Designing an antibody Fv against a PadR-family protein

The target was a bacterial transcription regulator PadR N-terminal domain-containing protein.

Target sequence (residues unprefixed): MTQRHGFIGEFEQMVLLAVLQLGTAAYGPDISDELEQKANRRVSRGALYSSLDRLKHKGFLRWEIEGATSERGGHPKRRFEVTPAGLKALRAAHQALANLTAGLEEVLG

Starting Fv (heavy chain H:, light chain L:, each numbered sequentially): VH: EVQLVESGGGLVQPGGSLRLSCAASGFDLLDYYIHWVRQAPGKGLEWVAYILALINKTSYADSVKGRFTISADTSKNTAYLQMNSLRAEDTAVYYCARGSVSQFSGFDYWGQGTLVTVSS VL: DIQMTQSPSSLSASVGDRVTITCRASQSIGNALAWYQQKPGKAPKLLIYSASKLQSGVPSRFSGSRSGTDFTLTISSLQPEDFATYYCQQAHSRPGRLTFGQGTKVEIK

Backbone model:
């Protein structure tokens, strides 16, 4: 349990945060939009889904497939959720950043 | 032993204000959605609001939006519902409840409720 | 908003009966549905989450199922402690608001 690096990177943190912001409406296109709107991070579709899959393999995300609802080309969608392990990892990263930024309000604004 | 304890209910006149508290124990409030759900006498359940304190994400039912504010003090492990511009239809037992960050898990623990009566 | 139409509003049954309660969502919510039991003067108690998963400590006579937007709570053999009011609740977060069904009161015949 004592991994020092690569446990949850900056972009992975942003993806997890975007999923939390979206709640039960966390689909791939919505996650992409959230990252762009809130974090000014444009990300290719391939890079996003690669990161989502990696986060799932780490146990920080899970997803369910929701079936298509339209005969005219609706497609199944993956709906993503942060797991308890993912939340714990986010809290650890948040606390570490808070500890390192304490007293730097003048510099960081 | 997870517990949620509501307090702050009482009798208030229309247009008045009241603040409800939801004290959590046995878990870190930061890790969960905290919901307020109300039930008017003899009526069904009505969801009121939630907060996810970790990211300060909030949501409100249309019936209370603009009048009620949900907040949390993680140092006290307590959530609050500030209720302003109260109306007779706000008369209810107010429950707080906990939800996992997975929205599929329902509300697994509830407090016993606090009664708010809005009457002239 | 997603509306949950619950039926019947009440029913009378005897100990040992099979009881079925239904909820219909006004749009697709996937499996984002929970069932609660409430006895007079008490807080609701979670029975079923994710449409069909039994909450820890809940007797196996309770089960939930889904067909499209129709959800069913079944009590296979009603017990004296099961006389209560039952609510369904959707937890699909678009637009981030939750709703309950109107409730079903199960009364002793």
């Amino acid at each position: 349990m004592t991994q020092r690096h690569g446990f949850i990177g900056e972009f992975e943190q942003m993806v997890l945060l975007a999923v939390l912001q979206l709640g039960t409406a966390a689909y791939g296109p919505d996650i992409s939009d959230e990252l762009e709107q809130k974090a000014n991070r444009r990300v290719s579709r391939g890079a996003l889904y690669s990161s989502l899959d990696r986060l799932k393999h780490k146990g920080f995300l899970r997803w369910e497939i929701e079936g298509a609802t339209s005969e005219r080309g609706g497609h199944p969608k993956r709906r993503f959720e942060v797991t308890p392990a993912g939340l714990k990892a986010l809290r650890a990263a948040h606390q570490a950043l808070a500890n390192l930024t304490a007293g730097l309000e003048e510099v960081l604004g | 032993e997870v517990q949620l304890v509501e307090s702050g209910g009482g009798l208030v006149q229309p247009g008045g204000s009241l603040r409800l508290s939801c004290a959590a124990s046995g878990f870190d409030l930061l890790d969960y959605y905290i919901h307020w759900v109300r039930q008017a006498p003899g009526k069904g359940l009505e969801w009121v609001a939630y907060i996810l304190a970790l990211i300060n994400k909030t949501s409100y039912a249309d019936s209370v939006k603009g009048r009620f504010t949900i907040s949390a003090d993680t140092s006290k492990n307590t959530a609050y519902l500030q209720m302003n511009s109260l109306r007779a239809e706000d008369t209810a037992v107010y429950y707080c409840a906990r939800g996992s960050v997975s929205q599929f898990s329902g509300f697994d623990y509830w407090g016993q409720g606090t009664l708010v009566t809005v009457s002239s | 908003d997603i509306q949950m139409t619950q039926s019947p509003s009440s029913l009378s049954a005897s100990v040992g009966d099979r009881v079925t309660i239904t909820c219909r969502a006004s749009q697709s919510i996937g499996n984002a549905l929970a069932w609660y039991q409430q006895k007079p003067g008490k807080a609701p108690k979670l029975l079923i989450y994710s449409a069909s998963k039994l909450q820890s400590g809940v007797p196996s006579r309770f089960s939930g199922s889904r067909s499209g937007t129709d959800f069913t709570l079944t009590i296979s053999s009603l017990q004296p402690e099961d006389f209560a009011t039952y609510y369904c609740q959707q937890a699909h977060s678009r637009p981030g608001r939750l709703t309950f069904g109107q409730g079903t009161k199960v009364e002793i015949k």

All structures and binding outcomes here are predictions, with no measured affinities behind them.

1. The first step made H:L54F/H:V101I/H:F104K/L:A32E. H:L54 had touched L87 and R91, H:V101 lay against L20, H:F104 met E64, R79 and E81, and L:A32 had no steady partner. The variant ranked better and was kept. H:F54 additionally reached L20, L90 and H94, H:I101 met V82 and L87, and L:E32 paired with R79. Fuller hydrophobic packing probably outweighed placing H:K104 near R79 and L:E32 near E66, both like-charge pairs.

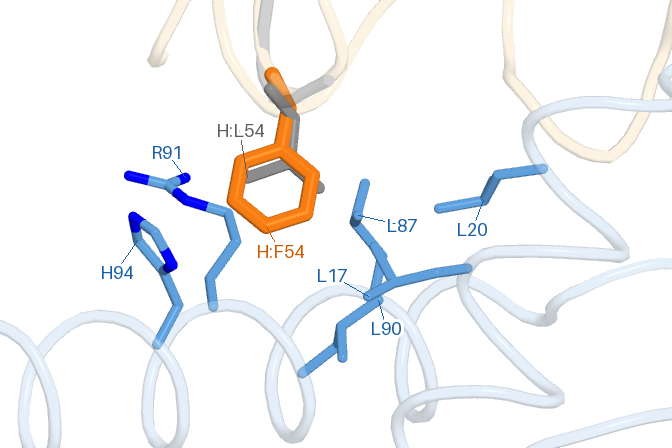
H:L54F beside L20, L87, L90, R91 and H94, with the old side chain gray, the new one orange and target residues blue. Each close-up shows one of several predicted models, with close polar atoms joined by dashes; the text follows the consensus of the predictions, so the two can differ.

2. H:D28E/H:L30Y/H:L52T/H:K57Y altered a salt bridge and a packing contact with R91, a faint touch on L20, and a hydrogen bond to the Q21 backbone. Predicted binding was sharply reduced, and the set was dropped. No reliable pose emerged, leaving the cause unclear.

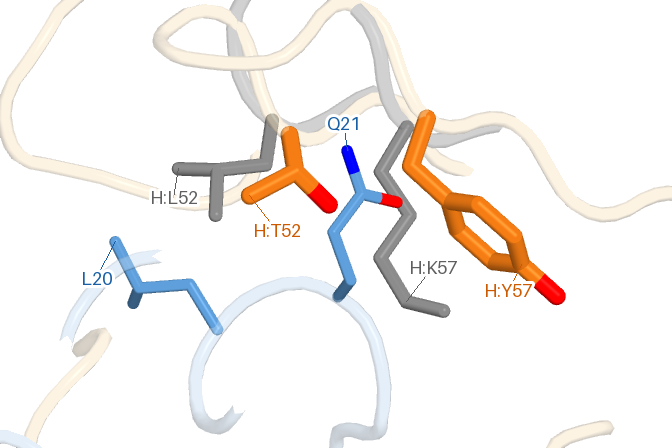
H:K57Y/H:L52T near L20 and Q21, overlaid on the earlier design's pose.

3. H:Q103P/L:S93G/L:G96D replaced residues without steady contacts, apart from L:S93 grazing T24. This brought a predicted gain and was carried forward. H:P103 brushed E81, L:D96 skimmed L22 through T24, and H:S102 regained a hydrogen bond to E81. With such light new contacts, altered loop shape may have mattered, since proline restricts a backbone and glycine frees it.

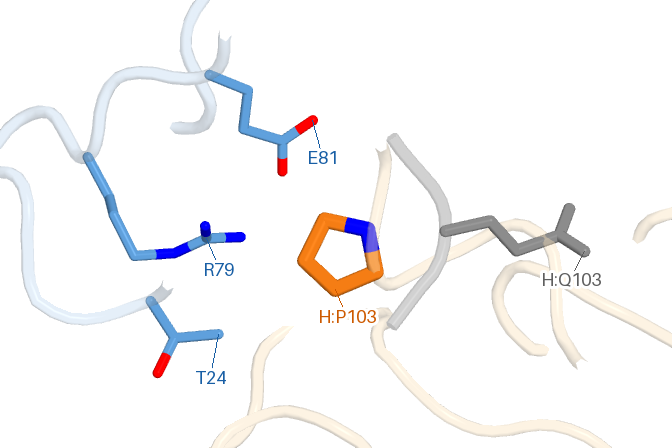
H:Q103P beside T24, R79 and E81.

4. In H:G99K/L:A91S, the glycine had no stable contact and the alanine only skirted T24. Predicted binding improved, so both substitutions stayed. Neither added a direct contact, but H:F54 and H:K57 re-engaged L20, and the L:D96 backbone bonded to T24, while several other polar contacts disappeared. The benefit was presumably indirect.

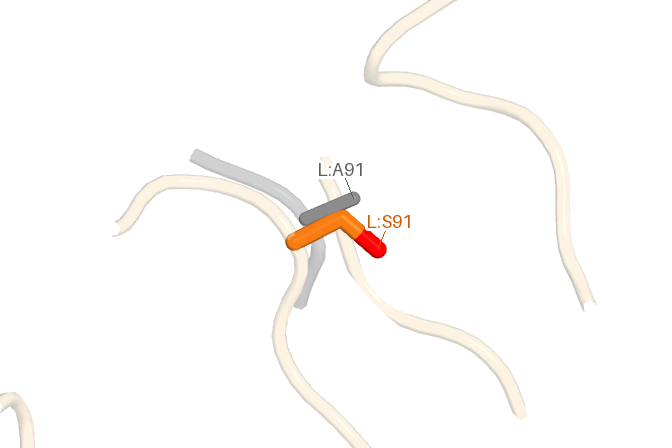
L:A91S, with no target residue close enough to draw.

5. H:F54Q/H:S102T/L:D96S changed the ring lying among L20, L87 and L90, a serine grazing R62 and E81, and an aspartate against G23 and T24. The design ranked far worse and was discarded. It had no dependable pose, though polar glutamine would plausibly suit that leucine patch poorly.

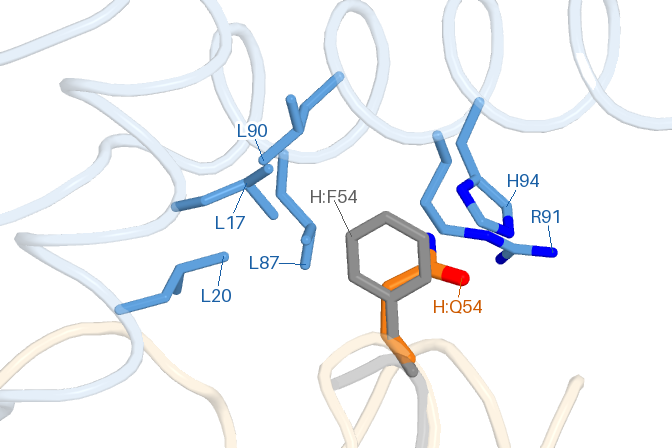
H:F54Q near L20, L87, L90, R91 and H94, overlaid on the earlier design's pose.

6. Next came H:Y33V/H:I55S/H:P103H/L:S28T. H:Y33 had grazed L20, H:I55 covered L20 and Q21, H:P103 rested on T24, R79 and E81, and L:S28 lacked a partner. A large predicted loss ruled the set out. H:H103 added hydrogen bonds to R79 and E81, but H:S55 kept only its backbone bond to Q21. Uncovering L20 may have cost more than the new bonds returned.

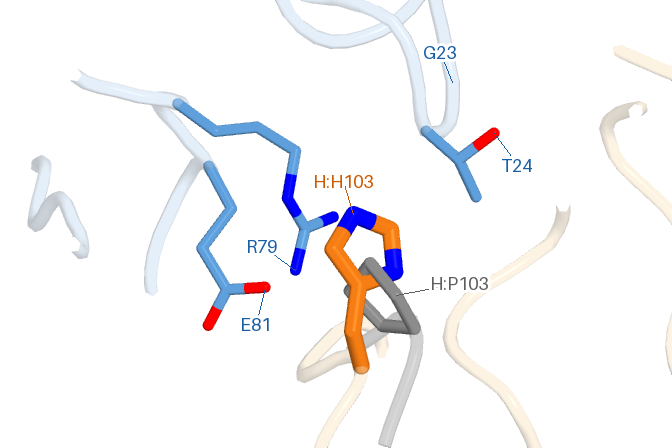
H:P103H beside G23, T24, R79 and E81.

7. H:L30F/H:F54Y/L:D96L involved the leucine against R91, the ring in the leucine patch, and the aspartate at G23 and T24. The variant ranked far worse and was set aside. H:F30 and H:Y54 preserved their packing, and the tyrosine bonded to H94, but L:L96 lost the backbone bond to T24 and H:K57 released L20. Those losses, or a hydroxyl among leucines, could have been responsible.

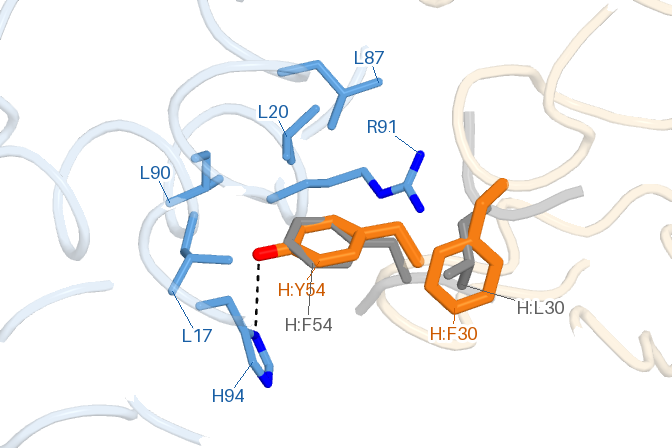
H:F54Y/H:L30F beside L20, L87, L90, R91 and H94.

8. H:D28F/H:F54L/H:K104N/L:G93N replaced the salt-bridge partners of R91 and E64, the ring in the leucine patch, and a glycine whose backbone bonded to T24. Predicted binding fell steeply, and nothing was kept. The pose was uncertain, but removing two charge pairs while shrinking a hydrophobic contact offered a plausible explanation.

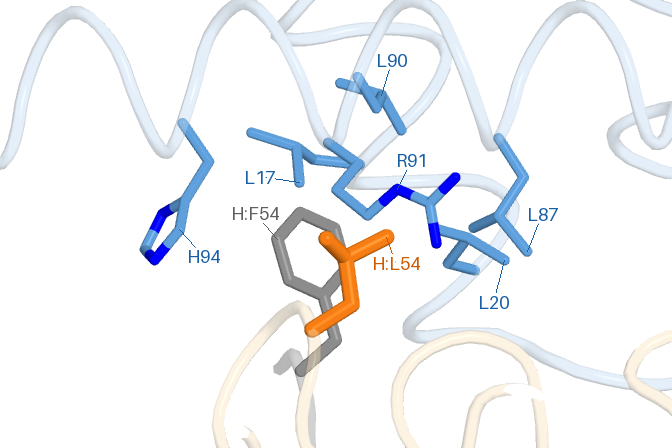
H:F54L beside L20, L87, L90, R91 and H94.

9. H:F54W/H:I55V/H:K57W changed the same ring and both nearby residues holding L20 and Q21. Predicted binding was essentially unchanged, so the best design so far stood. In a shifted pose, H:W54 retained L87, L90, R91 and H94, while H:W57 covered L17, L20 and Q21. Broad aromatic packing and a new H:K104 bridge to E66 perhaps offset lost hydrogen bonds and the broken L:E32 bridge to R79.

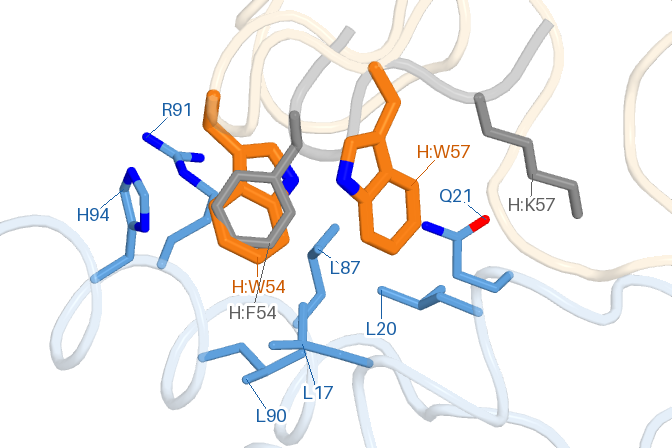
H:F54W/H:K57W beside L17, L20, Q21, L87, L90, R91 and H94.

10. With H:D28M/H:L30M/H:I55V/L:D96P, the affected contacts were on R91 for the first two, L20 and Q21 for the isoleucine, and G23 and T24 for the light-chain aspartate. The predicted loss was large, and the set was rejected. Without a trustworthy pose, the missing charge opposite R91 was only one suspect.

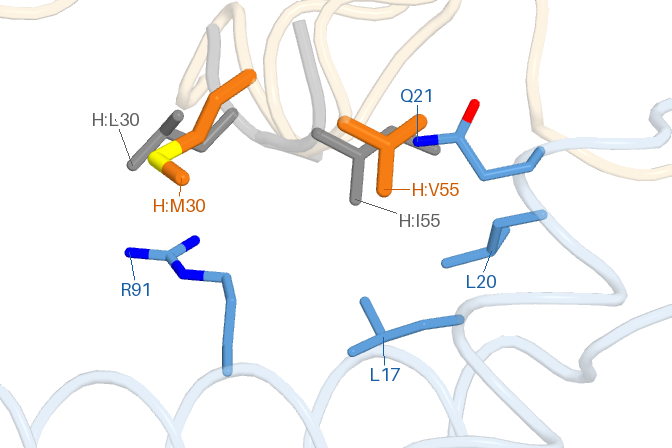
H:I55V/H:L30M beside L17, L20, Q21 and R91.

11. H:P103V/L:E32D/L:H92P/L:P95I exchanged the proline on T24, R79 and E81, the glutamate paired with R79, and two residues grazing T24 and its surroundings. It ranked far worse and went no further. L:D32 preserved the salt bridge, but H:V103 made only a backbone bond to E81, and L:D96 lost its hold on G23 and T24. Relocating prolines probably reshaped both CDR3 loops.

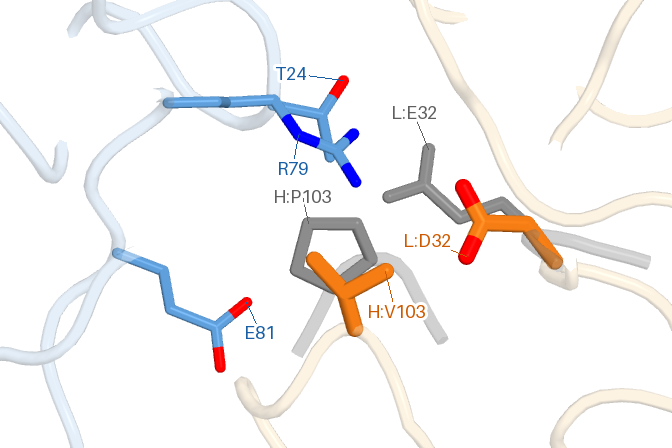
H:P103V/L:E32D beside T24, R79 and E81.

12. Before H:K57R/H:I101V, the lysine bonded to the L20 and Q21 backbones, and the isoleucine nestled against L20, V82 and L87. Predicted binding was greatly reduced, and the pair was dropped. H:R57 held only Q21, H:V101 moved to T83 and P84, and H:F54 left L20. Even these conservative substitutions apparently loosened the fit around L20.

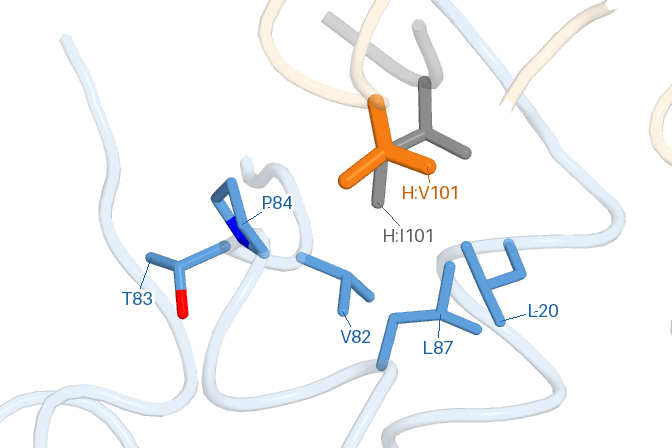
H:I101V beside L20, V82, T83, P84 and L87.

13. In H:F107L/L:G30S/L:H92K/L:R94K, the first two residues had no steady partners, L:H92 made glancing contacts, and L:R94 engaged T24, A25, Y27 and E66. The variant ranked better and became the best design so far. L:K92 took over the hydrogen bonds to T24 and Y27 and the bridge to E66, while L:K94 stayed on A25. L:S30 met E66, and H:S102 bonded to E81 again. Light-chain position 92 may have presented the positive charge at a better angle.

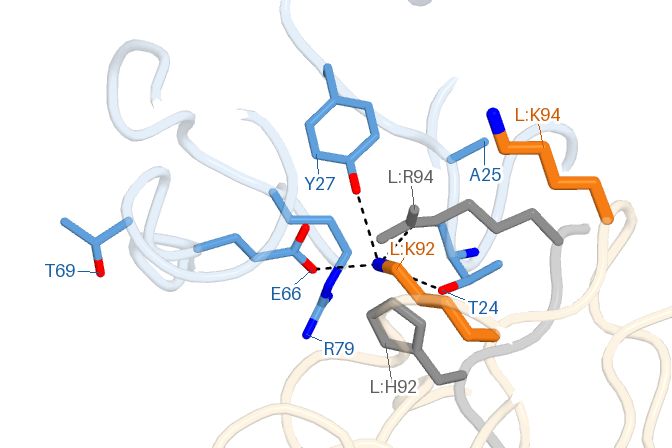
L:H92K/L:R94K beside T24, A25, Y27, E66 and R79.

14. H:S102T/H:P103Q/L:K92E/L:G93V replaced the serine bonded to E81, the proline on T24, R79 and E81, the lysine holding T24, Y27 and E66, and a glycine brushing T24. A large predicted loss followed, and none was retained. L:E92 merely grazed T24, while H:T102 and H:Q103 moved onto P84 and H:I101 left L20. Both the charge reversal near E66 and the displaced heavy-chain loop probably hurt.

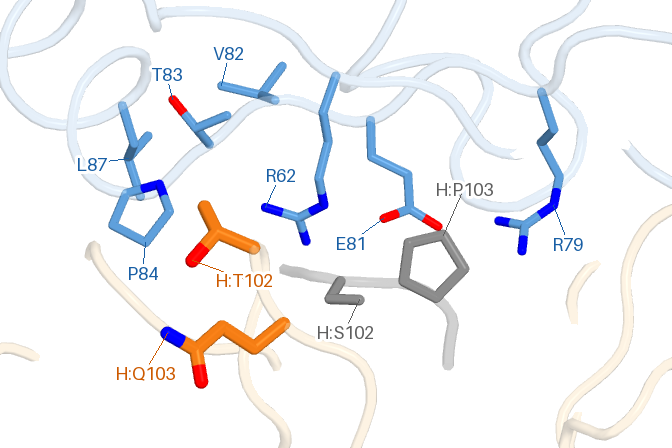
H:S102T/H:P103Q beside R62, R79, E81, V82, T83, P84 and L87.

15. H:F54Y/H:S102T/H:P103K/L:S28R revisited the leucine-patch ring and the same two E81 partners, plus a serine without target contacts. The design ranked worse and was not adopted. H:Y54 bonded to H94 and L:R28 skimmed R72. H:T102 and H:K103 settled on P84, while H:I101 and H:K57 lost L20, again suggesting an unfavorable loop displacement.

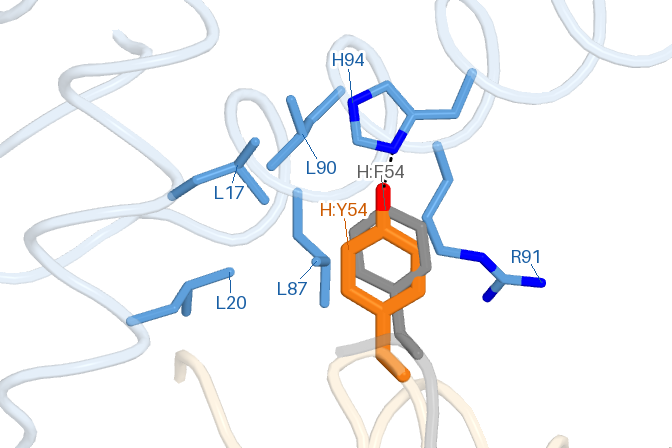
H:F54Y beside L20, L87, L90, R91 and H94.

The best design overall combined steps 1, 3, 4 and 13. It ranked far better than the start and had a confidently predicted interface.

Final Fv: VH: EVQLVESGGGLVQPGGSLRLSCAASGFDLLDYYIHWVRQAPGKGLEWVAYILAFINKTSYADSVKGRFTISADTSKNTAYLQMNSLRAEDTAVYYCARKSISPKSGLDYWGQGTLVTVSS VL: DIQMTQSPSSLSASVGDRVTITCRASQSISNELAWYQQKPGKAPKLLIYSASKLQSGVPSRFSGSRSGTDFTLTISSLQPEDFATYYCQQSKGKPDRLTFGQGTKVEIK

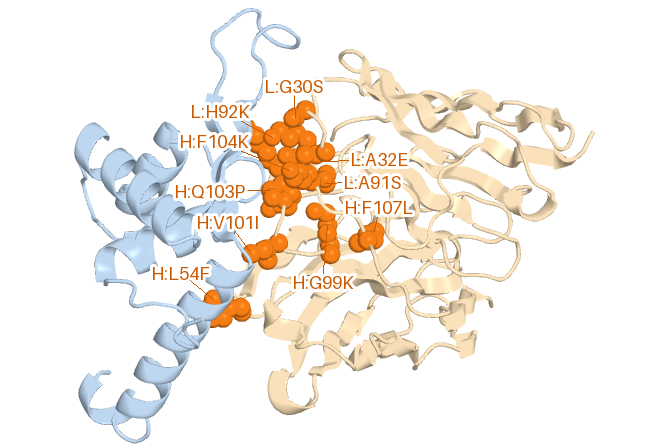
The final complex, with the target pale blue, the binder pale orange and side chains that differ from the start as orange spheres.

Because substitutions always came in groups, individual preferences remained inferences. The predictions favored hydrophobic coverage of L20, V82, L87 and L90 by an aromatic H:F54 and aliphatic H:I55 and H:I101, with H:K57 bonding to the adjacent backbone. Around that core they favored complementary charges: acidic H:D28 and H:D31 at R91, acidic L:E32 at R79, basic H:K104 at E64, and basic L:K92 at E66, within reach of T24 and Y27. Small H:S102 and rigid H:P103 suited the surface near E81. The predictions argued against polar replacements in the leucine patch, removing or reversing paired charges, and loop changes that traded L20 for P84, even when new hydrogen bonds appeared.